Researcher: The starting design is a nanobody against a BFN domain-containing protein from Thermoprotei.

Target: MVRYLKAELVGLLETVDSYGQVVGIMLIGAEEWGDKAVPIIIGAAETLSIKKGMGEIDFPRPLSHDLFIDILEALGATVEKVTIDALVSSTYTATVYIKDKDGKTHSFDARPSDAVALAVRVNAPIFIADNLEKYAEDLRKYIPPPSGKVTEE

Starting design: QVQLVESGGGLVQAGGSLRLSCAASGFTDRIKLLAWFRRAPGKEREFVAAILRNFPFSFYTDSVKGRFTISRDHAKNTVSLQMNSLRPEDTAVYYCAAARLLTSEAEKYHYWGQGTRVTVSA

A model of the two together, with the target as the first chain:
Amino acid sequence: MVRYLKAELVGLLETVDSYGQVVGIMLIGAEEWGDKAVPIIIGAAETLSIKKGMGEIDFPRPLSHDLFIDILEALGATVEKVTIDALVSSTYTATVYIKDKDGKTHSFDARPSDAVALAVRVNAPIFIADNLEKYAEDLRKYIPPPSGKVTEE
Amino acid sequence: QVQLVESGGGLVQAGGSLRLSCAASGFTDRIKLLAWFRRAPGKEREFVAAILRNFPFSFYTDSVKGRFTISRDHAKNTVSLQMNSLRPEDTAVYYCAAARLLTSEAEKYHYWGQGTRVTVSA
Repeated sequence: MVRYLKAELVGLLETVDSYGQVVGIMLIGAEEWGDKAVPIIIGAAETLSIKKGMGEIDFPRPLSHDLFIDILEALGATVEKVTIDALVSSTYTATVYIKDKDGKTHSFDARPSDAVALAVRVNAPIFIADNLEKYAEDLRKYIPPPSGKVTEE
Repeated sequence: QVQLVESGGGLVQAGGSLRLSCAASGFTDRIKLLAWFRRAPGKEREFVAAILRNFPFSFYTDSVKGRFTISRDHAKNTVSLQMNSLRPEDTAVYYCAAARLLTSEAEKYHYWGQGTRVTVSA
């Protein structure tokens, strides 16, 4: 039986992969994990979307996740919660739970990046499977030194 | 509307201690991080310490580790910086700041207090 923990997006970093492409790292923390969080690599477009949803940037055009939320609201539906469920073949999986206008809940398989992009826009709760703690890393590994002290790794 | 108001600055002899406080109000659920920055005369703002709002995680710049302690009080919605073993190099205006996500980069902090002056005399 998989137990779920209340979680939060505590960090969102940009880096460059081996091909020179910008990618993001979502850091998903849980109170039970203290100073550790699960790092999830995500694409540049999803990183941009999460930044916009968090209010970190002013991006003037609606992104796909903005449109999804607008459509849900127009239909009387809400994002009830999202879960980060498992790591399968090097790919993290997530679920988005949507409550429709009649109060019925529907679940949809999703990438964690898309689930989080939706959740942050409406402040929906995020949960993470407790057995993913084995992939959690010390948050200090992801905080660069203050200006003028760049760590090369 | 987010407001951050610092207090506790002053003049202190080297080796002494001060405790800074920051009263915070108007926070949204998206604000996750509270921090202290400082600006010494003639220098740019530098990161001092930060603490997550909802998690027991804090981190410090190297020059203050072991001497400074950041803490929070959920009931009063305040963040404090206990500064021990003060040195003349710690002389600066200290600013309370808030961000939505984990960072030590000043440009990612969207909310700032007015600052409180700390002077450490030799």

With each chain numbered sequentially, how does the binder sit?

Modeller: Its CDR2 lies against target Glu8, Val10, Gly29 to Glu31, and the Leu139 region. CDR3 pairs with the backbone of target Val10 and joins CDR1 around target Met54. All structures and substitution effects here are inferred from computed predictions, not measured.

Researcher: Take F55V, S104Y and H110E together. Binder Phe55 rests on target Glu8, Val10 and Gly29 to Glu31, Ser104 hydrogen-bonds to target Pro144's backbone, and His110 grazes target Glu56. True or false: this variant binds less well.

Modeller: True, far less well in the prediction. No reliable binding arrangement emerges, and the blame can't be divided. The starting design remains our baseline.

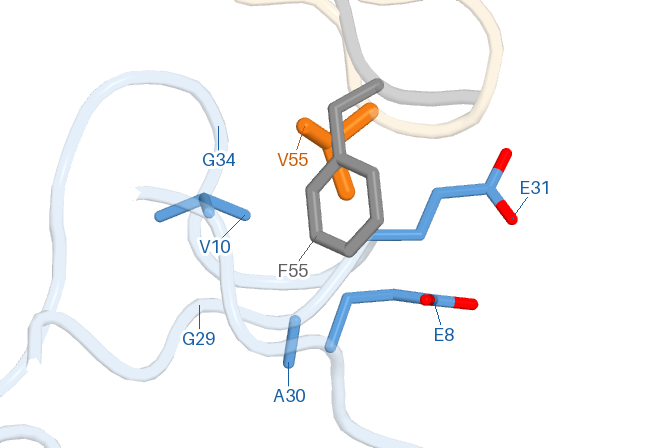
F55V, with the old side chain gray, the new one orange, and target residues including Glu8, Val10 and Glu31 blue. Dashes in these pictures mark polar contacts in a single prediction; the discussion ignores those that don't recur across predictions.

Researcher: In CDR3, binder Leu101 sits against target Leu9 to Leu12 and Met54. Does L101T reduce affinity?

Modeller: Yes, predicted affinity falls sharply, and the binder's placement becomes uncertain. Threonine is probably too small and polar for this hydrophobic patch.

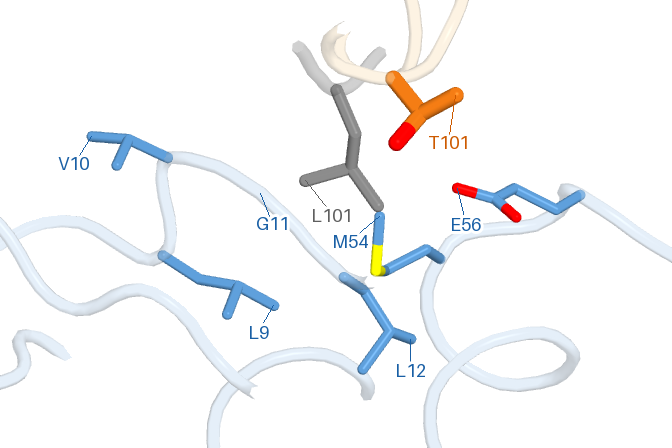
L101T beside target Leu9 to Leu12 and Met54.

Researcher: Binder Arg30 hydrogen-bonds to the backbones of target Gly53 and Val120, Phe57 touches target Asp35, Leu139 and Arg140, and Leu101 covers that patch. Would you expect R30K, F57Y and L101I to loosen the hold?

Modeller: Yes, the modelled hold loosens greatly, with no dependable pose. Isoleucine's branching near the backbone might fit poorly, but this variant doesn't isolate it.

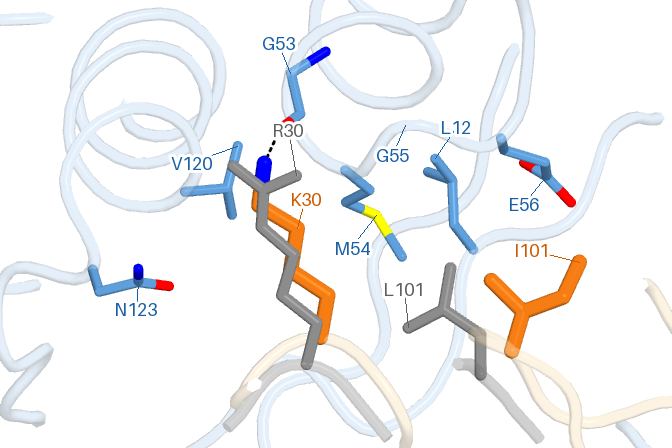
R30K and L101I near target Leu12, Gly53, Met54 and Val120.

Researcher: F55L replaces the CDR2 ring lying on target Glu8, Val10 and Gly29 to Glu31. Stronger or weaker?

Modeller: Stronger, by prediction, so F55L enters the baseline. Leucine keeps those neighbours except Val10, while binder Lys32 stops packing against target Glu8. The contacts don't explain the gain, though leucine may fit more easily than a ring while reaching further than valine.

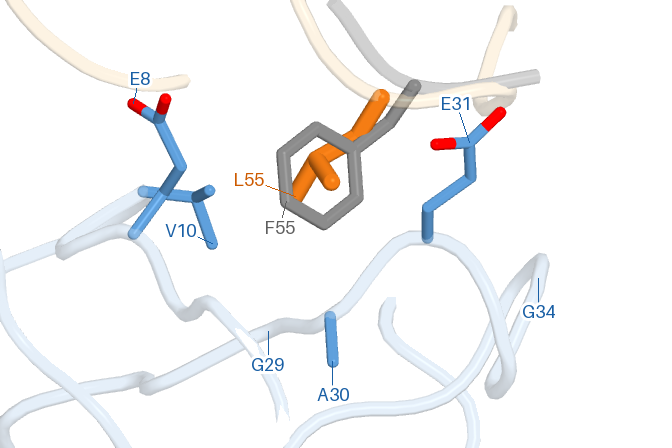
F55L beside target Glu8, Val10 and Gly29 to Glu31.

Researcher: In this baseline, binder Ser104 leans on target Pro146. Is S104L a gain-of-affinity substitution?

Modeller: No, it reduces computed affinity. Leucine meets target Ile143 instead. Binder Leu55 regains target Val10, but Arg30 loses a hydrogen bond to target Arg121, and Arg100 loses packing against target Met54 and Glu56. Extra bulk may shift CDR3.

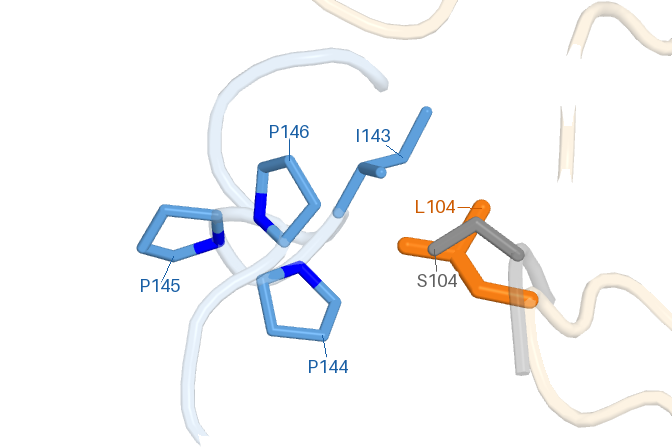
S104L beside target Ile143 to Pro146.

Researcher: Now L55F, L102I and H110N. Binder Leu55 touches target Glu8 and Gly29 to Glu31, Leu102 meets target Val10 and Leu139, and His110 skims target Glu56. True or false: binding falls below the baseline.

Modeller: True, it is predicted to fall far below, without a convincing pose. L55F undoes an earlier gain, but its share of this loss is unknown.

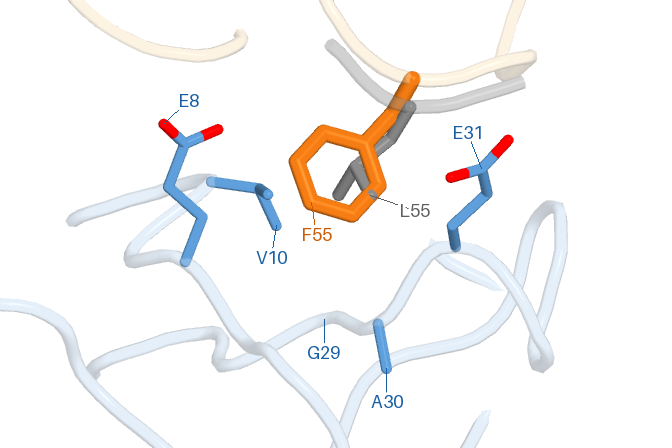
L55F beside target Glu8, Val10 and Gly29 to Glu31.

Researcher: In CDR1, binder Asp29 only brushes target Asn123. Does D29L reduce affinity?

Modeller: No, predicted affinity seems steady. Leucine settles against that asparagine, but covering a polar loop residue probably earns little. The baseline keeps Asp29.

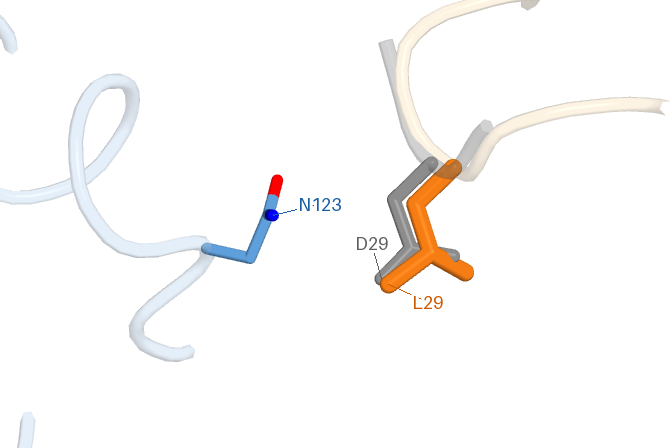
D29L beside target Asn123.

Researcher: Binder Arg30 currently lies on target Met54 and hydrogen-bonds to the backbones of Gly53, Val120 and Arg121. Would R30K alone loosen the hold?

Modeller: No, it tightens the modelled hold and is carried forward. Lysine retains just the Met54 packing and the Val120 bond. Its slimmer charged tip may suit the site, though the contacts alone don't show why.

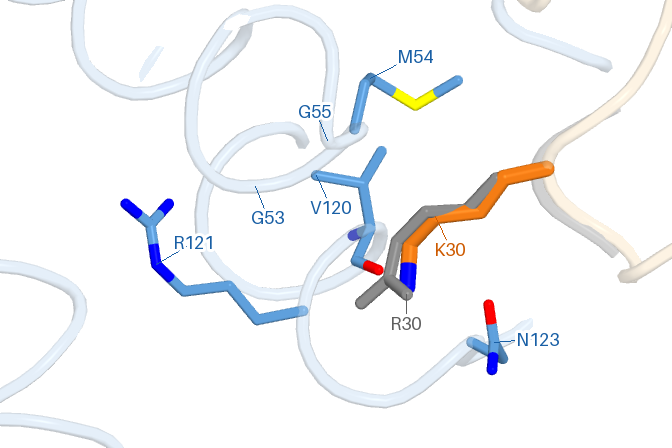
R30K among target Gly53, Met54, Val120 and Arg121.

Researcher: In CDR2, binder Phe57 nestles against target Asp35, Leu139, Arg140 and Ile143. Is binding with F57K stronger or weaker?

Modeller: Much weaker in the prediction, with no trustworthy placement. Lysine probably can't replace the ring's broad hydrophobic face, even with target Asp35 offering an opposite charge.

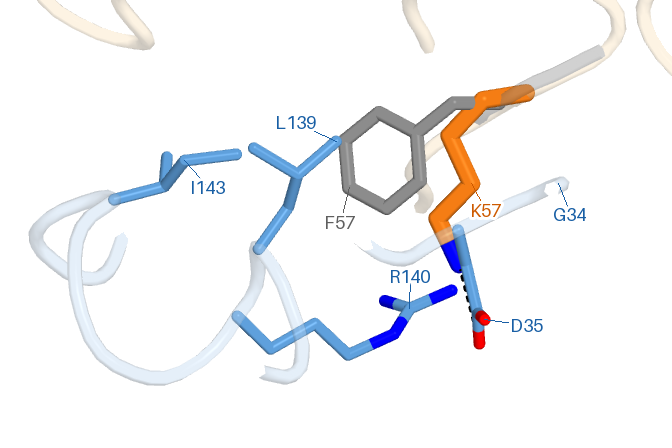
F57K among target Asp35, Leu139, Arg140 and Ile143.

Researcher: Binder Lys30 bridges target Met54 and Val120. Does K30G gain affinity?

Modeller: No, computed affinity drops steeply. Glycine makes no consistent target contact, suggesting that this position needs a long side chain able to donate hydrogen bonds.

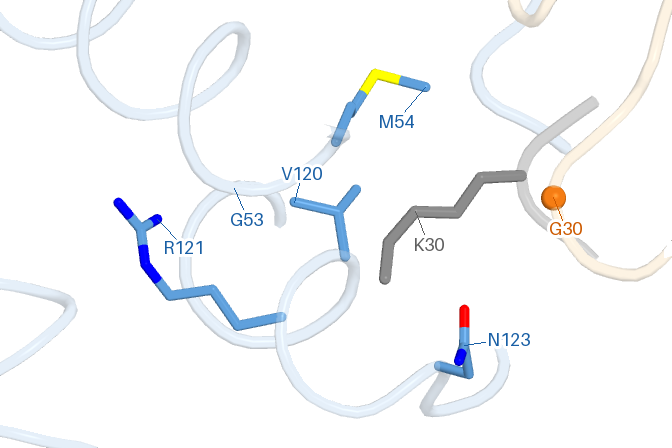
K30G near target Gly53, Met54 and Val120.

Researcher: Consider P56H, F57K and F59Y. Binder Pro56 touches target Glu31, Phe57 occupies the site around target Leu139, and Phe59 meets target Ile143. True or false: the variant binds less well.

Modeller: True, predicted binding is far poorer and the pose unresolved. F57K was damaging alone and could account for this, so the other substitutions can't be judged.

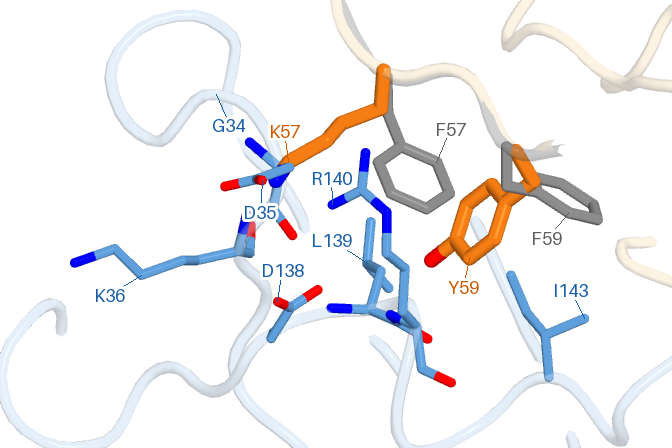
F57K and F59Y, laid onto the earlier design's pose, near target Asp35, Leu139 and Ile143.

Researcher: Binder Ser104 now hydrogen-bonds to target Pro144's backbone and touches Pro146. Does S104G reduce affinity?

Modeller: No, modelled affinity is about level. Glycine merely grazes target Pro146 and Ser147, so serine's hydrogen bond appears dispensable. The baseline retains serine.

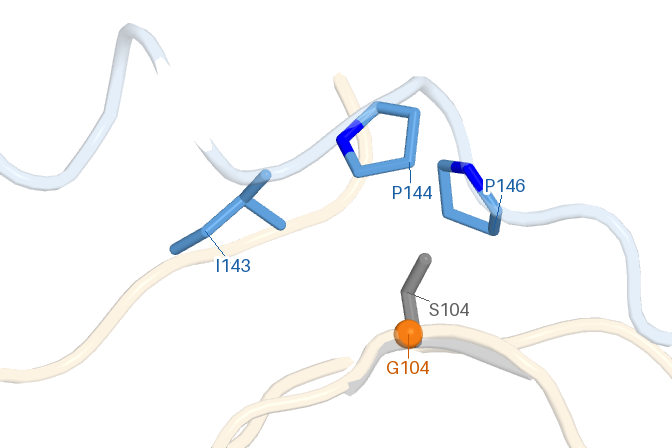
S104G beside target Ile143, Pro144 and Pro146.

Researcher: In CDR2, binder Leu52 rests on target Val10. Would you expect L52I to loosen the hold?

Modeller: Yes, the predicted hold loosens drastically, leaving no reliable pose. Both residues are hydrophobic and equal in size, so the relocated branch may disturb packing or the loop's shape.

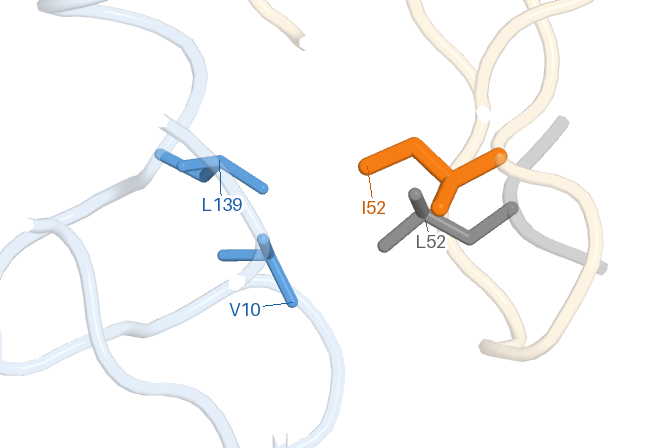
L52I beside target Val10 and Leu139.

Researcher: In CDR3, binder Arg100 lies along target Met54, Gly55 and Glu56, hydrogen-bonding to the backbones of the first two. With R100K, stronger or weaker?

Modeller: Neither; the predictions are about equal. Lysine reproduces those contacts, so arginine's particular tip seems unnecessary. The baseline is unchanged.

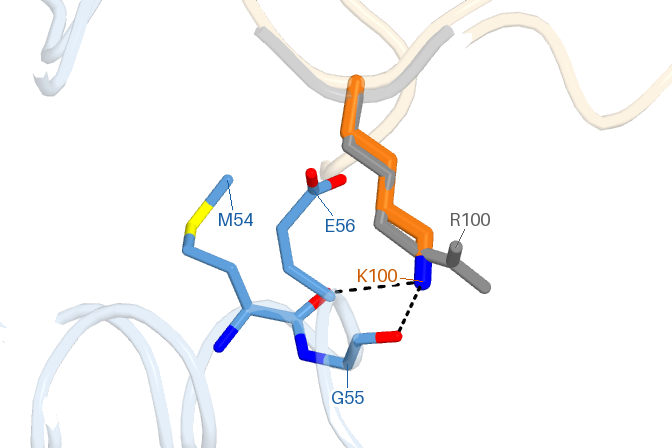
R100K beside target Met54, Gly55 and Glu56.

Researcher: Binder Leu102 pairs backbones with target Val10 and presses against both it and Leu139. Is L102I alone a gain-of-affinity substitution?

Modeller: No, expected affinity hardly moves, and leucine stays. Isoleucine preserves those contacts and adds target Ile143. The backbone bond plus hydrophobic cover is probably what counts, and either residue supplies that.

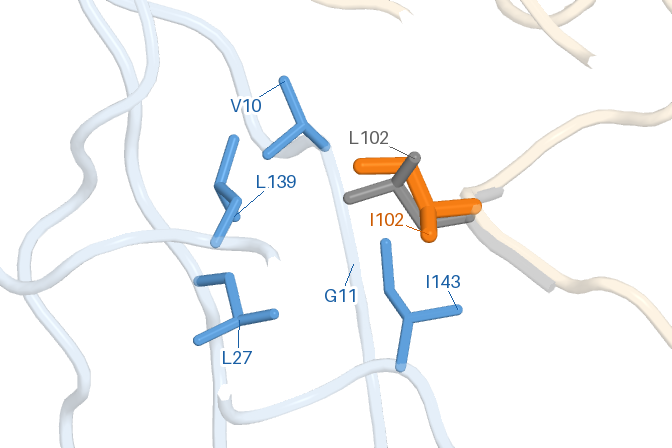
L102I among target Val10, Leu139 and Ile143.

Researcher: Return to binder Arg100, along target Met54 to Glu56. True or false: with R100H, the binder no longer binds as well.

Modeller: False; it is predicted to bind better, and R100H joins the baseline. Histidine sits against target Gly55 and Glu56 and hydrogen-bonds to the latter, while binder Lys30 gains a bond to target Gly53's backbone. The compact ring may fit this target loop better.

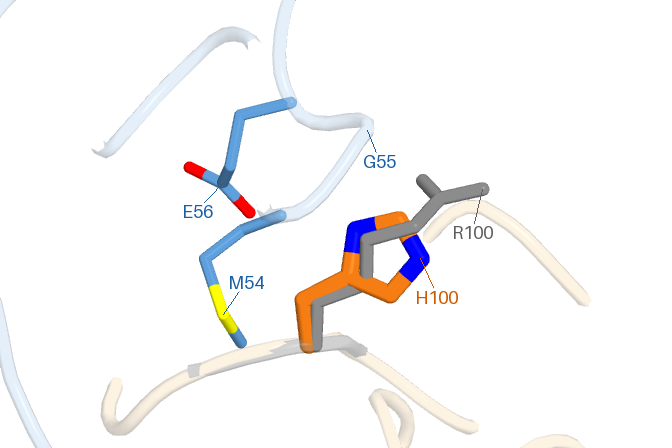
R100H beside target Met54, Gly55 and Glu56.

Researcher: Binder Ser58 hydrogen-bonds through its backbone to target Arg140, Leu101 covers target Leu9 to Gly11 and Met54, and His110 brushes target Glu56. Do S58D, L101F and H110K together reduce affinity?

Modeller: No, predicted affinity increases, and all three are kept. Asp58 preserves the backbone bond, Phe101 trades target Val10 for Leu12 and Glu56, and Lys110 hydrogen-bonds to target Gly55's backbone. Binder Lys32 also reaches target Met54. Meanwhile, binder Pro56 leaves target Gly34, His100 loses its bond to target Glu56, and Leu102 stops packing against target Val10. Broader hydrophobic cover or better charge matching could be responsible, but no substitution earns individual credit.

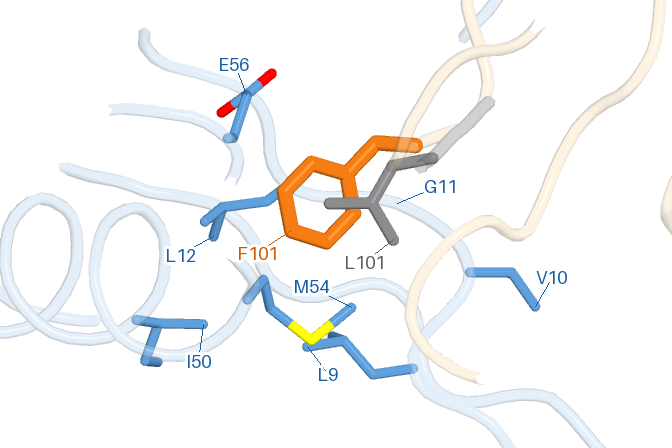
L101F among target Leu9, Leu12, Met54 and Glu56.

Researcher: Which design comes out best overall?

Modeller: The one carrying R30K, F55L, S58D, R100H, L101F and H110K. It is predicted to bind far better than the start, with a confidently modelled interface.

Final design: QVQLVESGGGLVQAGGSLRLSCAASGFTDKIKLLAWFRRAPGKEREFVAAILRNLPFDFYTDSVKGRFTISRDHAKNTVSLQMNSLRPEDTAVYYCAAAHFLTSEAEKYKYWGQGTRVTVSA

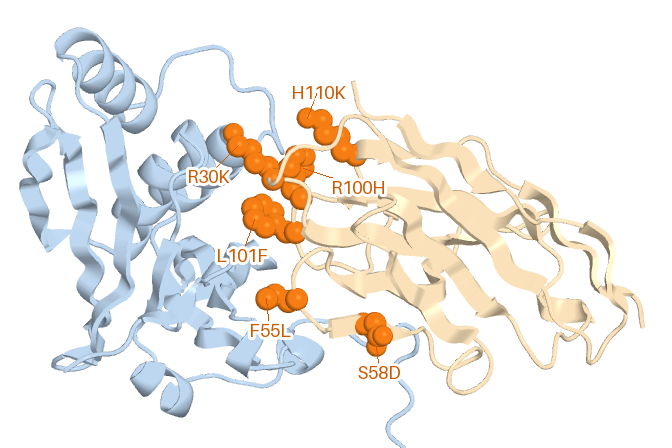
The final complex, with the target pale blue, the binder pale orange, and side chains that differ from the start as orange spheres.

Researcher: What does this target want from a binder?

Modeller: The predictions favor well-shaped hydrophobic side chains around target Val10: leucine at binder positions 52 and 55, leucine or phenylalanine at 101, and leucine or isoleucine at 102, where the backbones pair. They also favor keeping binder Phe57 against target Leu139 and Ile143. Around target Met54, they prefer lysine at binder position 30, reaching backbone carbonyls, and histidine at 100. Binder Asp58 and Lys110 are supported only in combination with Phe101.

They argue against glycine at binder position 30, lysine at 57, threonine at 101 and bulk at 104. Branching near the backbone needs judging site by site: isoleucine is tolerated at 102, but predicted to be very costly at 52.